User: The target is methylated-DNA--protein-cysteine methyltransferase from Bacteroidales.

Target sequence: MIYNAYMQSPVGWIWLQATDTHLCRANQVATPGKVTERDGSSPVLRNAIVQLEEYFAGKRTGFDLPLQQDGTSFQQKVWSELLRIPYGTTITYAELASRSGNPKACRAAGSANGRNNIFIIVPCHRVIQSSGKTGGYAYGTDMKQFLLDLEKAVAAE

Starting minibinder: SKEEVEEKLKSKERMFRRFQKAYEERLKELKEEGASEEEIAENGKTFRKQAVAFRRIFRHLRKQL

The two are predicted to dock like this:
Amino acid sequence: MIYNAYMQSPVGWIWLQATDTHLCRANQVATPGKVTERDGSSPVLRNAIVQLEEYFAGKRTGFDLPLQQDGTSFQQKVWSELLRIPYGTTITYAELASRSGNPKACRAAGSANGRNNIFIIVPCHRVIQSSGKTGGYAYGTDMKQFLLDLEKAVAAE
Amino acid sequence: SKEEVEEKLKSKERMFRRFQKAYEERLKELKEEGASEEEIAENGKTFRKQAVAFRRIFRHLRKQL
């Protein structure tokens, strides 16, 4: 069974999607979709909304949610390594590739990072260029910079 | 640099205006749909809670000027 929710956030509408047991999607969308009364019964979605609200309020630095994304074993490794990047810190694409088991696969690690469907919670925004520049982001550079600046602001307090 | 911080502030101000406009549009939709006073109040509460993120970023960036 698939459940959908939409929440407003400082970075726009977020589309959340879950199975009975796992969160599968957290994407920025331009407008909210329709939801059913059954969608409101998902404890996974309710928990995800609460935790994202806490994140934006600066009261949460990590997520405790059951996550599932389909992908190759390399993509799965990349996404698991993203989860290990501490709040308020960043790593480079080269370091992500190395942590993901192939230090020569920086481009492939960057591609896997960009294919992440559970944004914020799987923190693809914490990966930047070796120059220190933010780099690209699936939802635009303003959103990536917002997330990084929020985390820096909270960490500095 | 000061120039980099000022550009970040301008970017966040644009994001805040979009965020505020989105909530104003949502309020208008709620009123057109005949939403209760409680639903309308909840919309404003959500906006104020989420605006906290912007205030923390603004405070942080302004300290660097």

Reply: All structures and binding outcomes here are computational predictions, untested by experiment.

User: Do Met15Tyr and Phe54Met together help or hurt the binder?

Reply: They are predicted to hurt badly. In the parent, Met15 on helix 1 lies against target Asp142 and Phe146, and Phe54 on helix 2 against target Pro10 and Phe146. The variant has no reliable placement. Reshaping both neighbors of Phe146 may spoil the fit, but neither substitution can be singled out.

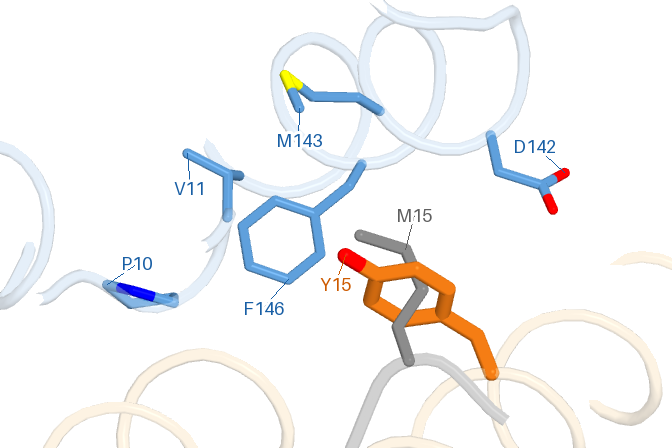
Met15Tyr near target Pro10, Asp142 and Phe146, with the old side chain gray, the new one orange and target residues blue. Here and below, any dashes link polar atoms that lie close in one sampled model; only those that persist from model to model count as bonds in the text.

User: Does the Phe19Met and Phe54Leu variant enhance binding?

Reply: No, it sharply reduces predicted binding. Binder Phe19 on helix 1 covers target Ser9 and Pro10, whereas methionine only grazes Pro10. Leu54 keeps target Phe146 but loses Pro10. Aromatic rings stack well on proline, so uncovering it plausibly contributes.

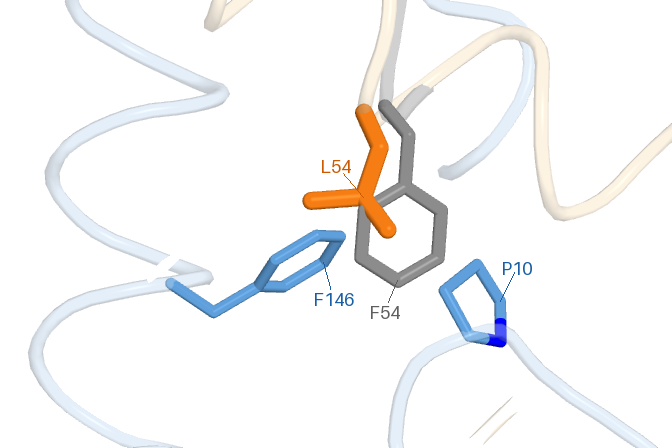
Phe54Leu with target Pro10 and Phe146.

User: Assess whether Arg18Phe damages binding.

Reply: It does; predicted binding suffers greatly. Binder Arg18 on helix 1 only brushes target Asp142, and phenylalanine finds no lasting partner. These contacts don't explain so large a drop.

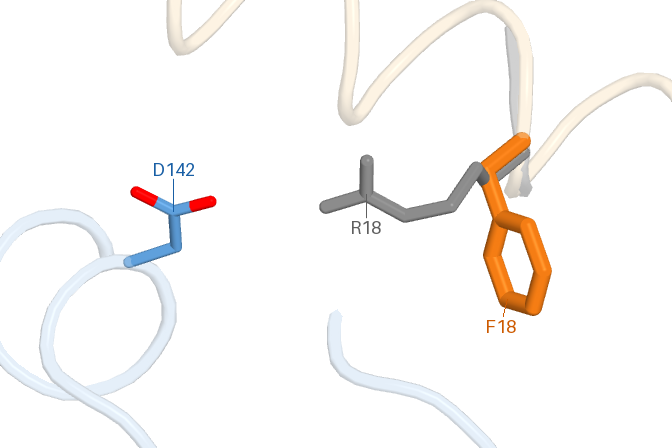
Arg18Phe near target Asp142.

User: Classify the effect of Phe54Trp on binding as increased, decreased or unchanged.

Reply: Decreased, by a large predicted margin. Tryptophan keeps target Phe146 but loses Pro10, and binder Ser11 loses its hydrogen bond to target Asp142. Since leucine also misses Pro10, phenylalanine's particular shape seems to be what spans the two target rings.

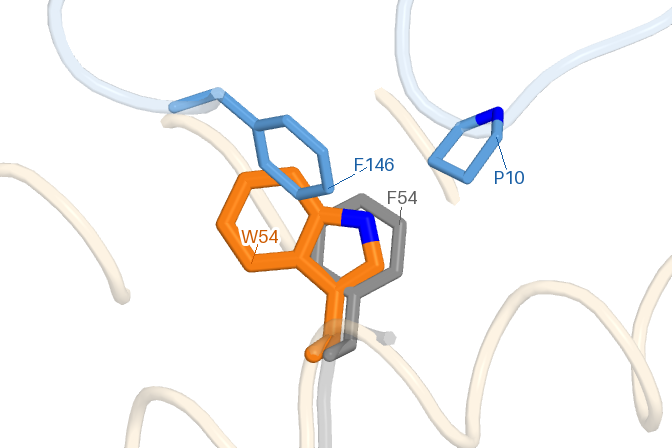
Phe54Trp with target Pro10 and Phe146.

User: Does Arg18Gln help or hurt?

Reply: Neither, in the prediction. Glutamine has no consistent target contact, while binder Arg14 gains a salt bridge to target Asp142. Arginine appears dispensable at 18, although a polar replacement fares much better than an aromatic one.

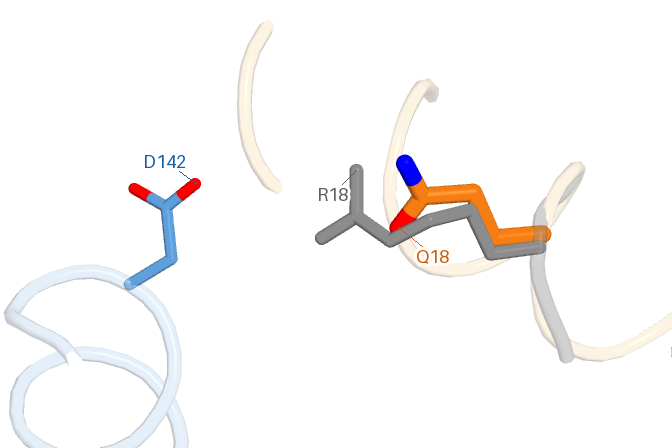
Arg18Gln near target Asp142.

User: Does the Ser11Ile and Gln50Leu variant enhance binding?

Reply: Yes, it enhances predicted binding and becomes the parent. On helix 1, Ile11 replaces serine's hydrogen bond to target Asp142 with packing. On helix 2, Gln50 hydrogen-bonds to the backbone of target Gln8 and touches Ser9 and Pro10; leucine instead contacts target Pro10, Glu53 and Phe56.

Binder Val52 also meets target Ala57, and binder Ala53 gains packing and a backbone hydrogen bond with target Phe56. Broader nonpolar contact probably outweighs the lost hydrogen bonds, though the credit belongs to the pair.

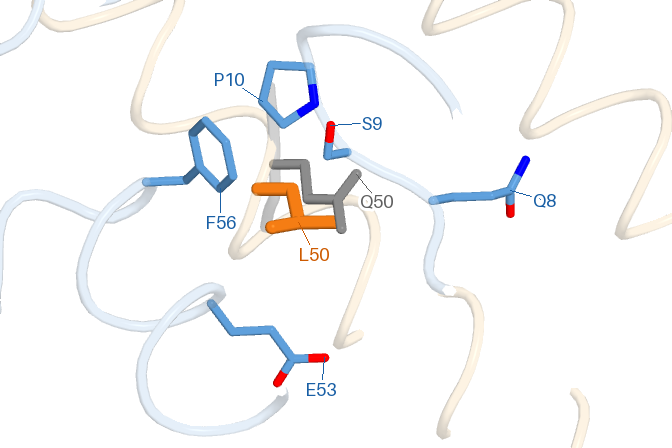
Gln50Leu with target Gln8, Ser9, Pro10, Glu53 and Phe56.

User: Assess whether Lys8Leu with Phe19Trp damages binding.

Reply: It does; modelled binding suffers severely. On helix 1, Leu8 still touches target Gln145 but loses lysine's salt bridge to Asp149. Trp19 retains target Ser9 and Pro10 and adds a hydrogen bond to the Ser9 backbone, yet binder Ile11 and Ala53 part from target Asp142 and Phe56, respectively. Lost charge or added bulk could be responsible.

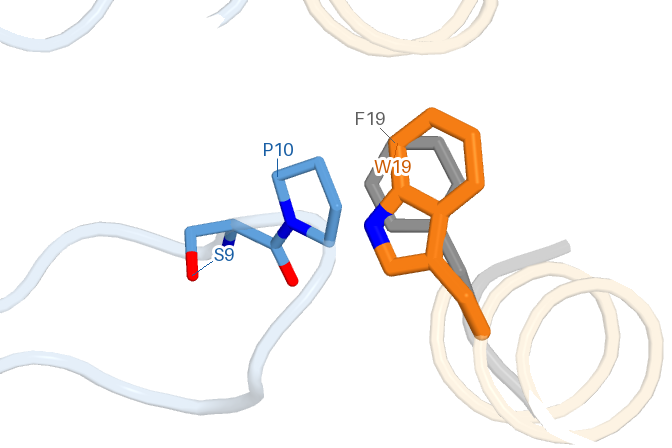
Phe19Trp with target Ser9 and Pro10.

User: How would you classify the effect of Ile57Thr?

Reply: Predicted binding is greatly decreased. Binder Ile57 on helix 2 nestles against target Phe146, Asp149 and Leu150; with threonine, no dependable complex emerges. A smaller, hydroxyl-bearing side chain probably covers this largely hydrophobic patch poorly.

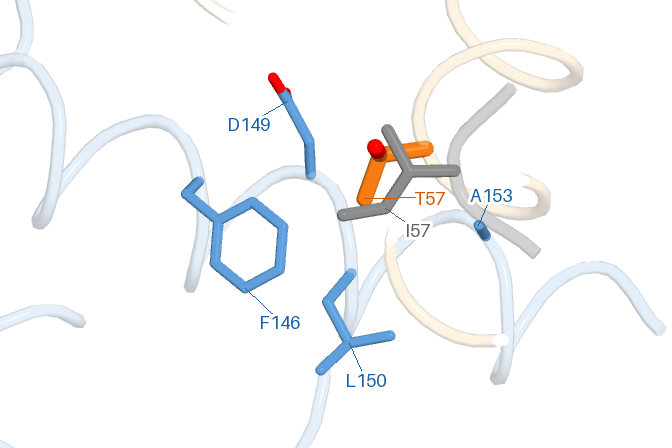
Ile57Thr near target Phe146, Asp149, Leu150 and Ala153.

User: Does Tyr23Phe help or hurt?

Reply: Neither, as modelled, so the parent stays. Binder Tyr23 on helix 1 skims target Gln8. Phenylalanine sits more firmly against it, but binder Ala22 and Arg26 lose their Gln8 contacts. The hydroxyl seems unnecessary.

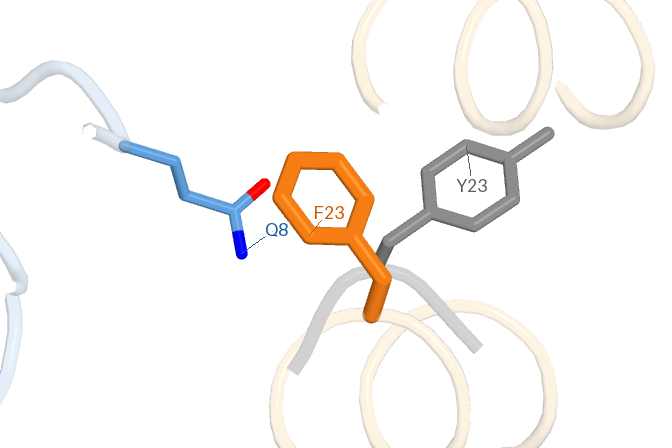
Tyr23Phe beside target Gln8.

User: Does the Thr46His variant enhance binding?

Reply: No, predicted binding is essentially unaltered. Binder Thr46 on helix 2 hardly reaches target Glu53. Histidine contacts target Met7 and Glu53, hydrogen-bonding to Glu53 and the Gln8 backbone. These bonds may merely repay the cost of displacing water, and the substitution is not kept.

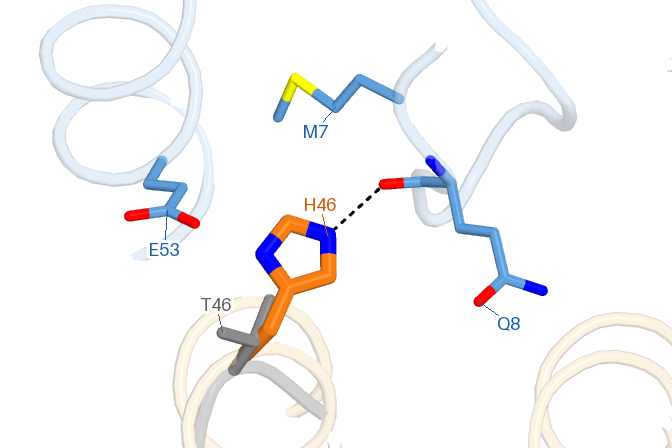
Thr46His with target Met7, Gln8 and Glu53.

User: Assess whether Ile11Val damages binding.

Reply: It doesn't; computed binding is stable. Both branched side chains rest on target Asp142, although binder Lys8 loses contact with target Gln145. The extra carbon seems to matter little, and the parent keeps isoleucine.

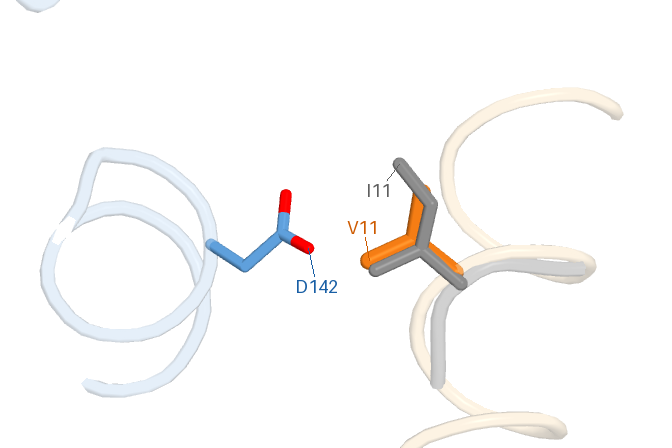
Ile11Val beside target Asp142.

User: Is binding increased, decreased or unchanged with Arg56Gln?

Reply: About unchanged in the prediction. Binder Arg56 on helix 2 forms a salt bridge with target Glu157, while glutamine only brushes that residue and neighbors such as Leu150. The bridge apparently adds little, and the parent stands.

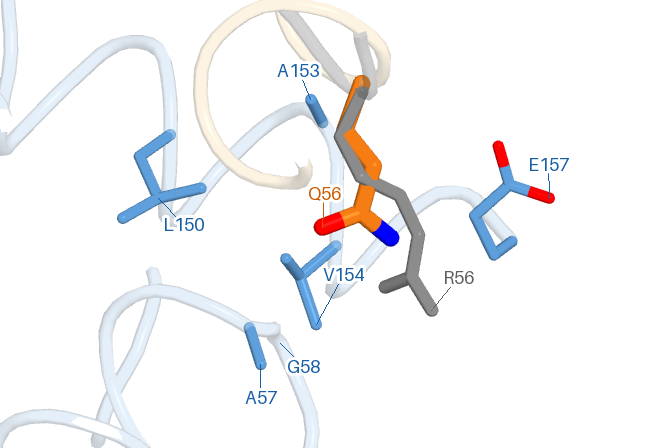
Arg56Gln near target Ala57, Leu150, Ala153 and Glu157.

User: Do Lys12Ala and Ala22Ser together help or hurt?

Reply: Neither is the prediction, and they aren't carried forward. On helix 1, Ala12 gives up lysine's packing on target Phe146 and salt bridge to Asp149. Ser22 keeps the backbone hydrogen bond to target Gln8 and adds one through its side chain. Binder Arg14 also pairs with target Asp142, so gains may offset losses.

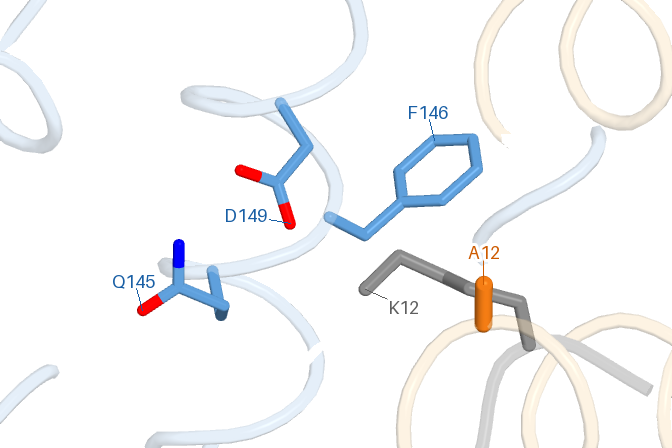
Lys12Ala near target Gln145, Phe146 and Asp149.

User: Does the Ala22His variant enhance binding?

Reply: No, predicted binding falls steeply, with no trustworthy placement on the target. Binder Ala22 lies close enough to target Gln8 for a backbone hydrogen bond. Serine is accommodated there, so histidine's ring is probably too bulky.

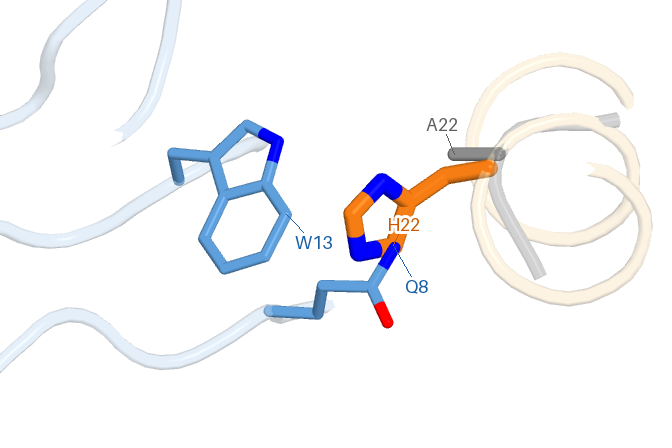
Ala22His near target Gln8 and Trp13, overlaid on the parent's pose.

User: Assess whether Thr46Phe with His60Lys damages binding.

Reply: It does; predicted binding suffers heavily, and the binder finds no credible position. In the parent's helix 2, Thr46 grazes target Glu53 and His60 rests on target Ala153. Phenylalanine cannot make the hydrogen bonds that histidine makes at 46, and lysine removes the ring at 60. Either change could be the cause.

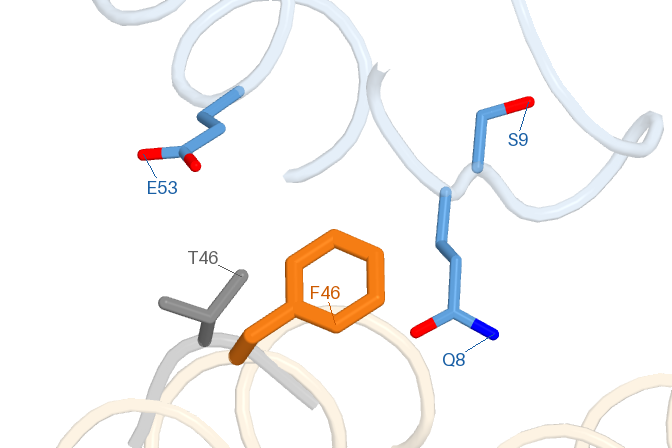
Thr46Phe near target Gln8, Ser9 and Glu53, overlaid on the parent's pose.

User: Classify the effect of Arg56Leu on binding.

Reply: Increased, according to the prediction, making this the new parent. Binder position 56 trades its salt bridge with target Glu157 for packing on target Leu150, and binder Arg14 pairs with target Asp142. Glutamine also drops the bridge but brings no benefit, so the hydrophobic contact is the likely source of the gain.

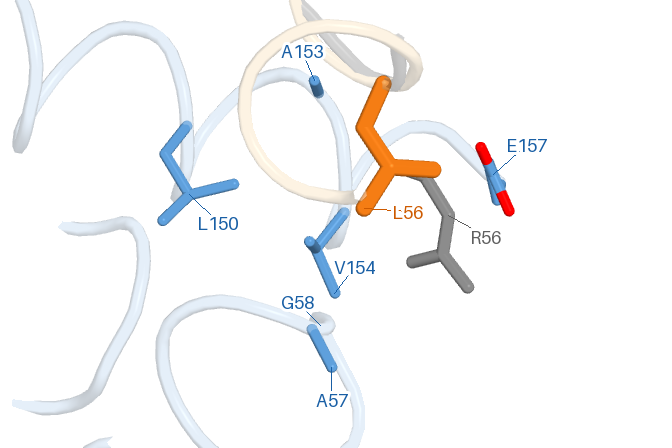
Arg56Leu near target Leu150, Ala153, Val154 and Glu157.

User: Do Tyr23Phe and Arg26Leu together help or hurt?

Reply: Neither, as computed. On helix 1, Phe23 only skims target Gln8, as tyrosine does. Leu26 keeps arginine's Gln8 contact and adds target Trp13, while the salt bridge from binder Arg14 to target Asp142 disappears. Extra nonpolar contact here brings no evident net gain.

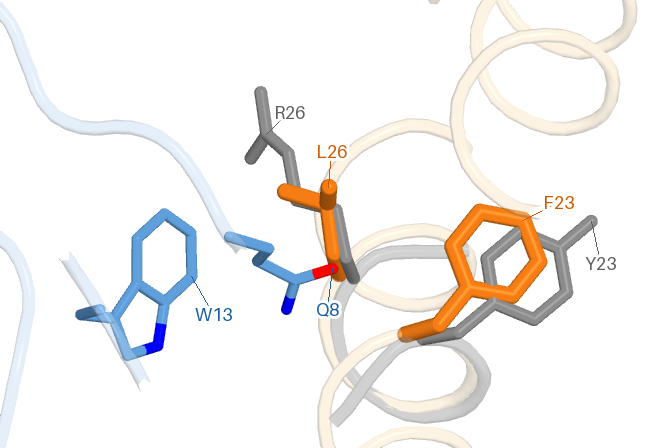
Arg26Leu and Tyr23Phe with target Gln8 and Trp13.

User: Which design is best overall?

Reply: The one carrying Ser11Ile, Gln50Leu and Arg56Leu. It has a confidently modelled interface and better predicted binding than the starting design.

Final sequence: SKEEVEEKLKIKERMFRRFQKAYEERLKELKEEGASEEEIAENGKTFRKLAVAFRLIFRHLRKQL

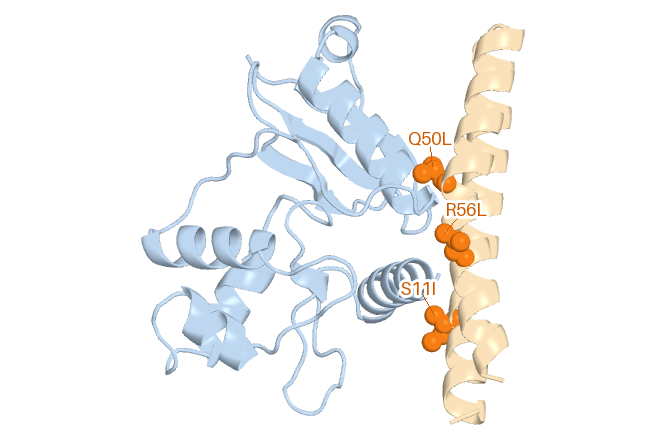
The final complex, with the target pale blue, the binder pale orange and side chains that differ from the start as orange spheres.

User: What does this target want from a binder?

Reply: The predictions favor closely fitted hydrophobic side chains over target Pro10, Phe56, Phe146 and Leu150. Single substitutions give the clearest support for binder Phe54 spanning Pro10 and Phe146, and for Ile57 and Leu56 against Leu150. Binder Leu50 is favored together with Ile11, where valine also serves. Binder Met15, Phe19, His60 and Lys8, which pairs with target Asp149, are prudent to keep, though each is changed only alongside another residue.

Binder position 22 should stay small and position 18 polar, while 23 and 26 allow some latitude. The predictions disfavor tryptophan at 54, threonine at 57, histidine at 22 and phenylalanine at 18, and extra hydrogen bonds alone do not ensure better modelled binding.